# Editing a nanobody against the ATP synthase epsilon chain

The target is the ATP synthase epsilon chain from Colwellia maris.

Target sequence: MALLTVNLNVVSAEESLFSGSIKSLQITGSEGELGIMPGHAPLLTSLKPGMALITKKDGSEEVIYLSGGMLEVQPNNVTVLADIATRAADLDEQAALEAKQRAEENMNANGADVDFAVAAAQLARAVAQLRVIQATSKHN

Starting nanobody, numbered sequentially rather than by an antibody scheme: EVQVVESGGGLVQPGGSLRLSCAASGFASGSSIYAMGWYRQAPGNQHERVAIILSDGSTDYPDSVKGRFTISRDNAKNTGYLQMNSLKSEDTAVYYCATAIKSSGGVLTGYWGQGTQVTVSS

This is the structural model for those sequences.
């Protein structure tokens, strides 16, 4: 008898964003895109800024933006421990565009020492949020 | 010890091309390059960012070089590149590579190279 679903929990320090049985999870790990299915071999890996695409038991999809964190996979249970997580429907495109502009301005600041690592991280987070918004909005 | 070393600078005629390289080395096991950028500074001017490439492969350029400069990276070699085409005299500057290295514990640290001179003159 093949497993049809696996339990998923997506949590941050502030809240539980998803808990339930799923058919699959697509998520961006440190080494690239991962597809997590029921019965997937054990795995522990870090996450890059990006999206978690959840295919629920009923076939519907849910998208959560993750700023980073850890993914723990067991055959019957998957846990995403997010640094910051936001449902795609709750992301604010205008705020993400403004955050991108601010990160670009900070990266381009003249006359001061540029902390490249901090500026690059700020830009990467804004770009990832815009990607999630664009990917889930689809041109209608 | 982390080292970031630029190469490929030189003298070139207006309209010419150069390819700069940025080699990063000496970072600990489990660390990776999170982002690379190129900055330039002409005498009497402040640093100007001319390119960045992020871990997801996305890139960004200011209008002054957009369409002429292309950043890329080869993760297997821990090396980034800046292809500079259609060079103009105003591109004359010392070009610096900046890197953000992510440790296995998730900490980002920035490192700068010592610079390579690019001179565009007839």
């Amino acid at each position: 008898m093949a497993l049809l679903t696996v339990n998923l929990n997506v949590v941050s320090a502030e809240e539980s964003l998803f808990s339930g049985s799923i058919k699959s999870l697509q998520i961006t790990g440190s080494e690239g895109e991962l597809g997590i299915m029921p019965g997937h071999a054990p795995l522990l890996t870090s996450l890059k800024p990006g999206m978690a695409l959840i295919t629920k038991k009923d076939g519907s999809e849910e998208v959560i933006y993750l700023s980073g964190g850890m993914l723990e996979v067991q055959p019957n249970n998957v846990t995403v421990l997010a640094d910051i997580a936001t449902r795609a429907a709750d992301l604010d495109e205008q705020a993400a565009l403004e955050a991108k502009q601010r990160a670009e301005e900070n990266m381009n600041a003249n006359g001061a020492d540029v902390d490249f690592a901090v500026a690059a991280a700020q830009l990467a987070r804004a770009v990832a949020q815009l990607r999630v918004i664009q990917a889930t909005s689809k041109h209608n | 010890e982390v080292q970031v070393v630029e190469s490929g600078g030189g003298l070139v005629q207006p309209g010419g091309s150069l390819r700069l390289s940025c080699a990063a080395s000496g970072f600990a096991s489990g660390s990776s390059i999170y982002a690379m950028g190129w900055y330039r500074q002409a005498p009497g001017n402040q640093h100007e960012r001319v390119a960045i490439i992020l871990s997801d492969g996305s890139t960004d350029y200011p209008d002054s070089v957009k369409g002429r400069f292309t950043i890329s990276r080869d993760n297997a070699k821990n090396t980034g590149y800046l292809q500079m085409n259609s060079l103009k005299s105003e591109d004359t500057a010392v070009y610096y590579c900046a890197t953000a290295i992510k440790s296995s514990g998730g900490v980002l640290t920035g490192y700068w190279g010592q610079g390579t001179q690019v001179t565009v003159s007839s």

All structures and outcomes here are computed, not measured in an experiment.

## Ala35Gln + Ala98Leu

What happens when two binder alanines grow, with Ala35Gln + Ala98Leu in the loops CDR1 and CDR3? The candidate comes out behind the starting design, our first baseline, in the prediction. Neither can be placed reliably on the target, so contacts offer no explanation.

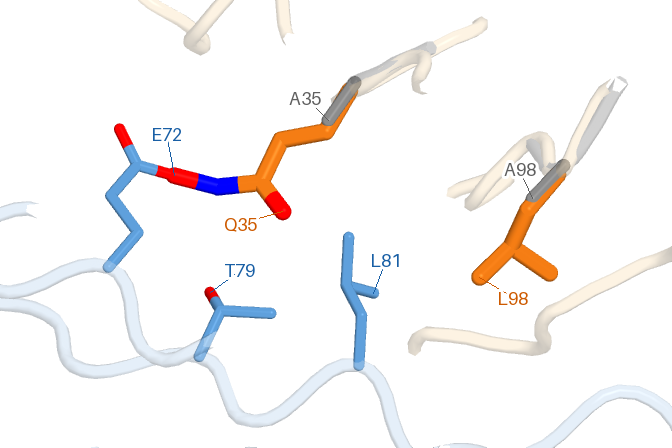
Ala35Gln + Ala98Leu near target Glu72, Thr79 and Leu81, with old side chains gray, new ones orange and target residues blue. Here and below, any dashes link polar atoms that lie close in one sampled model; the text follows the consensus of the predictions, so the two can differ.

## Met36Leu + Ile52Tyr + Ala100Val

Does Met36Leu + Ile52Tyr + Ala100Val, one edit in each CDR, make a difference? Computed binding stays about level. The docking remains uncertain despite the added aromatic ring, and the baseline stands.

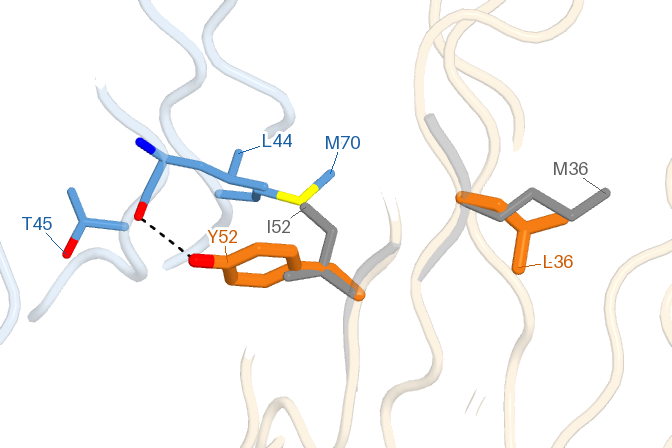
Met36Leu + Ile52Tyr near target Leu44, Thr45 and Met70.

## Leu108Ser + Thr109Lys

How does a more polar CDR3 fare, with Leu108Ser + Thr109Lys? Computed binding goes down, and the edits are dropped. Losing a hydrophobic side chain may matter, but there is no dependable pose to check this against.

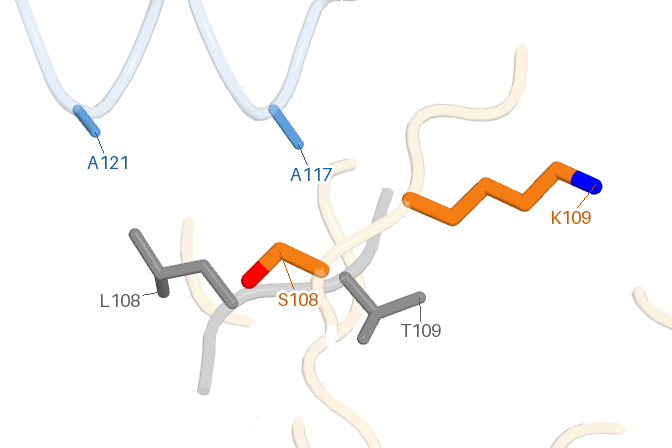
Leu108Ser + Thr109Lys near target Ala117 and Ala121.

## Ser58Tyr + Leu108Trp

What about aromatic rings in CDR2 and CDR3, with Ser58Tyr + Leu108Trp? This candidate comes out far ahead in the prediction and becomes the baseline.

The previously unsettled binder now has a defined position against a helical region of the target. Its Tyr58 hydrogen-bonds to target Lys100 and Glu104 and lies against Lys100, Leu123 and Val127. Its Trp108 covers target Ala117, Ala120 and Ala121. Tyrosine suits a hydrophobic patch with a charged rim, while small alanines leave room for a broad tryptophan ring. Since the edits arrive together, neither takes sole credit.

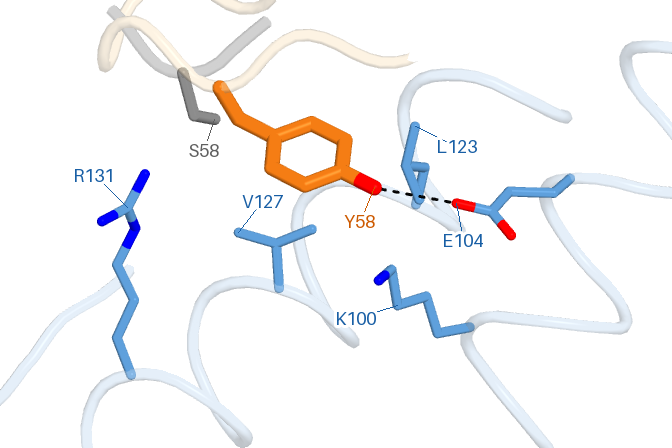
Ser58Tyr among target Lys100, Glu104, Leu123 and Val127.

## Lys102Leu

What does removing a CDR3 charge with Lys102Leu do? It is predicted to stabilize the complex and is carried forward.

The binder's lysine had no lasting contact, whereas leucine rests against target Lys48. Plausibly it fits that residue's hydrocarbon stem while avoiding repulsion between positive charges. Binder Tyr34 and Trp108 also reach target Pro49, and binder Ser32 hydrogen-bonds to the backbone of target Ser30. In exchange, Tyr58 loses its bond to target Lys100, and Trp108 leaves Ala120.

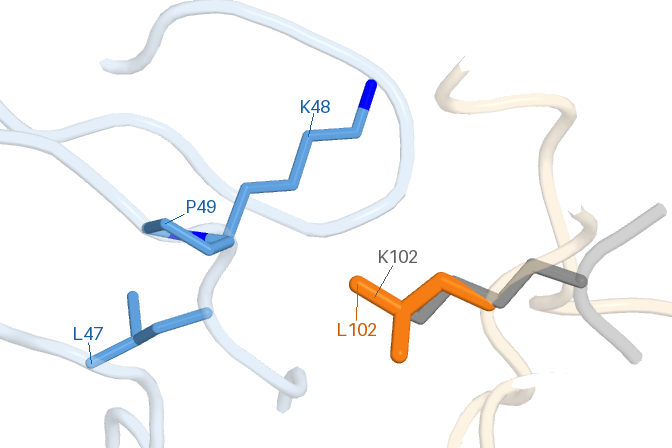
Lys102Leu beside target Leu47, Lys48 and Pro49.

## Ala100Thr + Trp108Gln

How does CDR3 respond to the polar pair Ala100Thr + Trp108Gln? The candidate falls behind in the prediction, leaving the baseline unchanged.

Binder Trp108 sat against target Pro49 and Ala121, but glutamine only grazes Ala117 and Ala121. Binder Thr100 keeps alanine's contact with target Ala117 and loses Phe116. A few new contacts elsewhere apparently cannot repay the lost nonpolar packing.

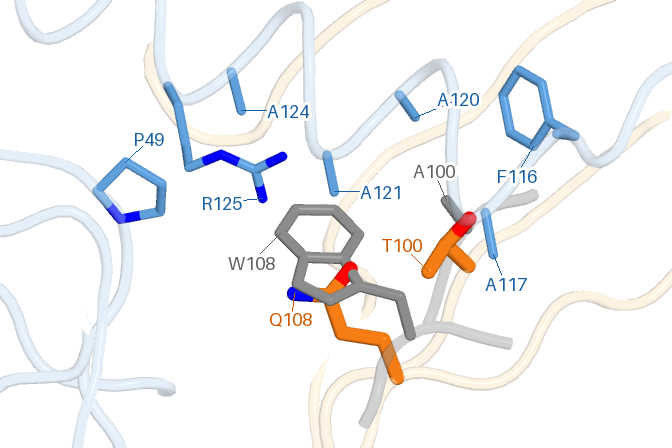
Ala100Thr + Trp108Gln near target Pro49, Phe116, Ala117 and Ala121.

## Tyr34Leu + Gly105Ser + Gly110Ala

What if CDR1 loses a ring and CDR3 two glycines, in Tyr34Leu + Gly105Ser + Gly110Ala? Computed binding goes up, and all three edits join the baseline.

Binder Gly110 only brushed target Ala117, while alanine's methyl group meets both Phe116 and Ala117. Binder Ser105 gains a faint contact with target Met70. Binder Leu34 retains target Lys48 but gives up tyrosine's contacts with Pro49 and Ala124. Elsewhere, Trp108 regains target Ala120, and binder Ala100 loses Ala117. Closer packing at position 110 or a stiffer loop could explain the gain, though no edit is tested alone.

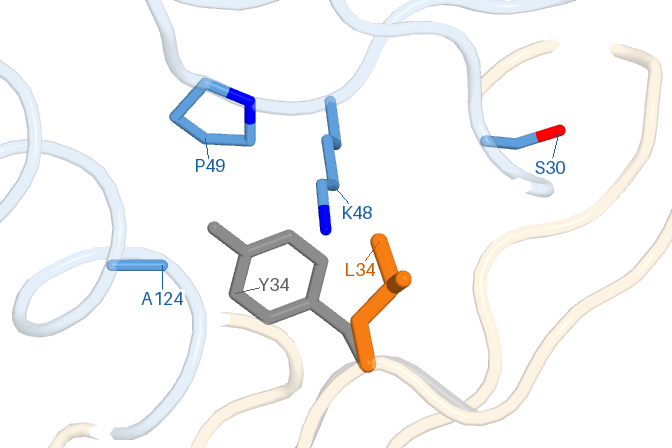
Tyr34Leu near target Ser30, Lys48, Pro49 and Ala124.

## Ala35His + Trp108Val

Where does Ala35His + Trp108Val lead, enlarging a CDR1 residue and shrinking one in CDR3? It is predicted to destabilize the complex severely and is discarded.

In the baseline, binder Ala35 meets target Phe116, and Trp108 spans target Pro49, Ala120 and Ala121. The candidate has no reliable placement. Histidine may crowd the phenylalanine, valine may be too short to replace the ring, or both.

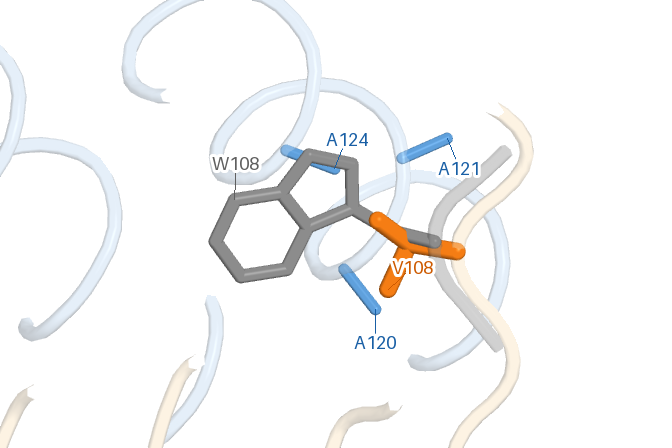
Trp108Val near target Ala120, Ala121 and Ala124.

## Ser32Arg + Tyr58Ser + Gly106Asp

What comes of Ser32Arg + Tyr58Ser + Gly106Asp, spread over the three CDRs? Computed binding goes down sharply, so the baseline stays.

Binder Ser32 bonded to the backbone of target Ser30, Tyr58 engaged target Glu104, Leu123 and Val127, and Gly106 skimmed target Ser46. The pose now becomes uncertain. Serine at position 58 probably cannot match tyrosine's reach, although either new charge could also contribute.

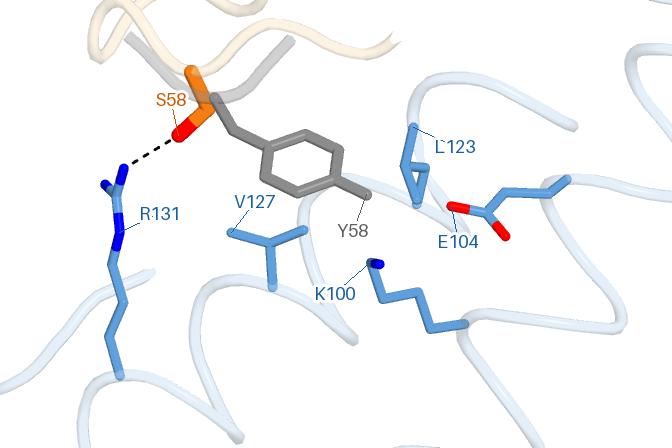
Tyr58Ser among target Lys100, Glu104, Leu123 and Val127.

## Trp108Ser

What does the single CDR3 edit Trp108Ser do? It comes out behind in the prediction and is not kept.

The ring's packing against target Pro49, Ala120 and Ala121 gives way to a glancing touch on Ala117, and new hydrogen bonds elsewhere do not appear to compensate. This isolates the value of binder Trp108, which probably comes from bridging the target's loop and helix with one large surface.

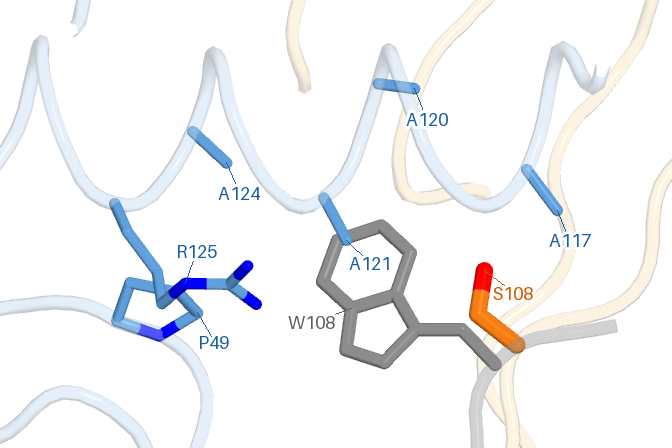
Trp108Ser near target Pro49, Ala117, Ala120 and Ala121.

## Gly37Val + Asp56Glu + Tyr58Ile

How do CDR1 and CDR2 take to Gly37Val + Asp56Glu + Tyr58Ile? The prediction puts this candidate far behind, and it is set aside.

Binder Gly37 lay just within reach of target Phe116, Asp56 formed a salt bridge with target Arg131, and Tyr58 bonded to target Glu104. No trustworthy pose remains. Valine may lack room, glutamate may misplace the charge, and isoleucine has no hydroxyl, but these effects cannot be separated.

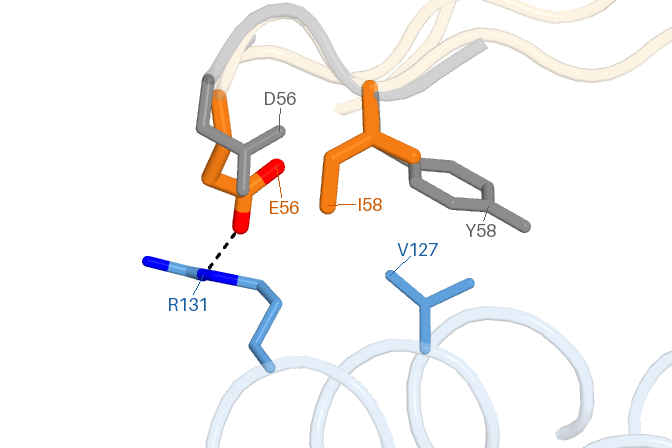
Asp56Glu + Tyr58Ile near target Val127 and Arg131.

## Ser55Trp + Leu102Tyr

What do further rings in CDR2 and CDR3 bring, with Ser55Trp + Leu102Tyr? Computed binding goes down steeply, and neither edit is retained.

Binder position 55 trades its hydrogen bond to target Lys48 for packing against Thr28 and Lys48. Binder Tyr102 keeps leucine's contacts with target Ser30 and Lys48 and bonds to the backbone of Leu47. However, binder Gly30 loses its bond to target Ser30, and Trp108 loses Pro49. The bulk may displace neighbors, though the contacts only partly explain so large a drop.

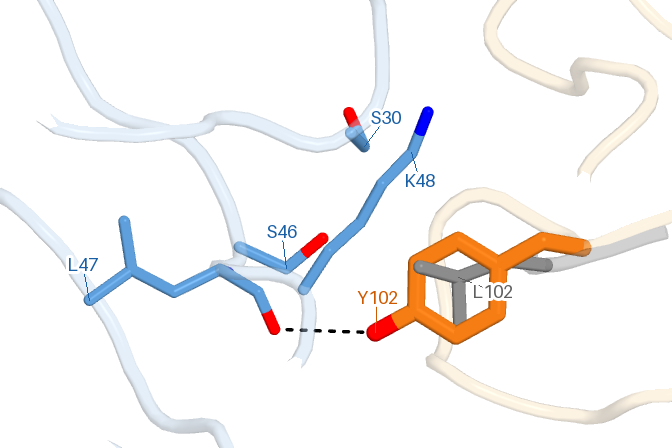
Leu102Tyr beside target Ser30, Ser46, Leu47 and Lys48.

## Asp56Met + Asp60His

What if CDR2 sheds two negative charges through Asp56Met + Asp60His? The pair is predicted to destabilize the complex, so both aspartates stay.

Binder Asp60 sat near the like-charged target Glu104, which histidine now leans against. Binder Met56 contacts target Val127 and Arg131 and bonds to Arg131 through its backbone, but the salt bridge is gone. That loss, with some lost packing elsewhere, may outweigh any relief from repulsion.

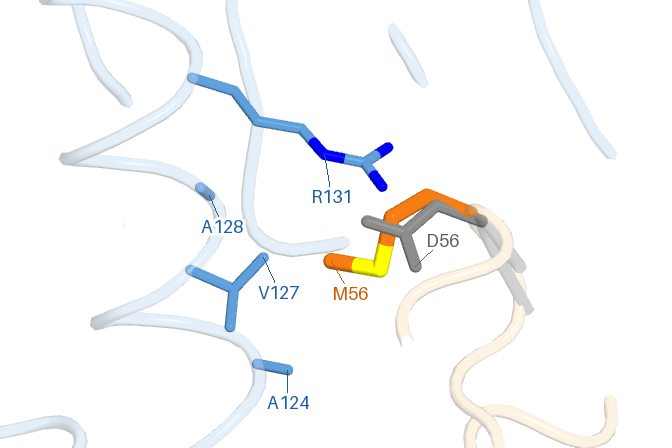
Asp56Met near target Ala124, Val127, Ala128 and Arg131.

## Ala98Trp

How does a large ring at the base of CDR3, Ala98Trp, affect the complex? The candidate lands far behind in the prediction and is rejected.

Binder Ala98 nestled against target Phe116. Tryptophan instead meets target Met107, Ala120 and Leu123 in a different pose, suggesting that it fills the space Phe116 needs.

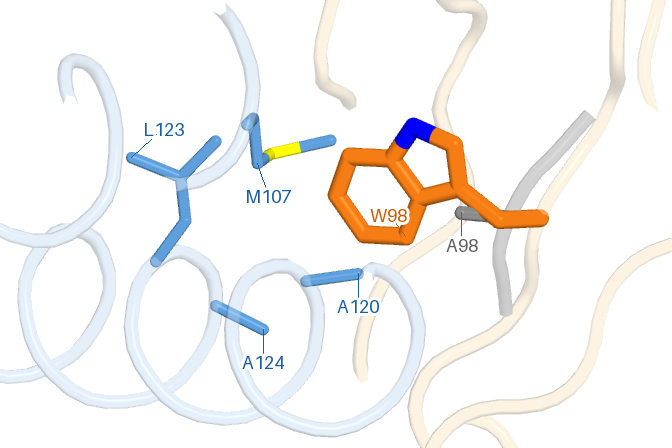
Ala98Trp near target Met107, Ala120, Leu123 and Ala124.

## Ser58Tyr + Leu108Trp + Lys102Leu + Tyr34Leu + Gly105Ser + Gly110Ala

The best design carries these six edits. It comes out far ahead of the start in the prediction, with moderate confidence in its modelled interface.

Final sequence: EVQVVESGGGLVQPGGSLRLSCAASGFASGSSILAMGWYRQAPGNQHERVAIILSDGYTDYPDSVKGRFTISRDNAKNTGYLQMNSLKSEDTAVYYCATAILSSSGVWTAYWGQGTQVTVSS

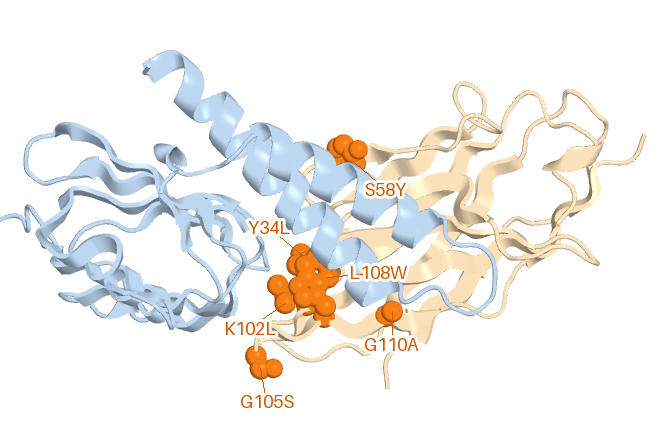
The final complex, with the target pale blue, the binder pale orange and the edited side chains as orange spheres.

The predictions favor a binder with two aromatic anchors: Trp108 across target Pro49, Ala120 and Ala121, and Tyr58 against target Leu123 and Val127, bonding to Glu104. Of these, only tryptophan's contribution is tested alone.

They also favor a hydrophobic pocket for target Phe116, made of binder alanines 35, 98, 100 and 110 together with Tyr39, Ile52 and Trp112. Around target Lys48, the favored design has leucine at position 102 and a small hydrogen-bonding serine at 55, while acidic Asp56 faces target Arg131.

The computed outcomes argue against shrinking the anchors, crowding the Phe116 pocket, placing large rings at both 55 and 102, or, more tentatively, giving up the salt bridge.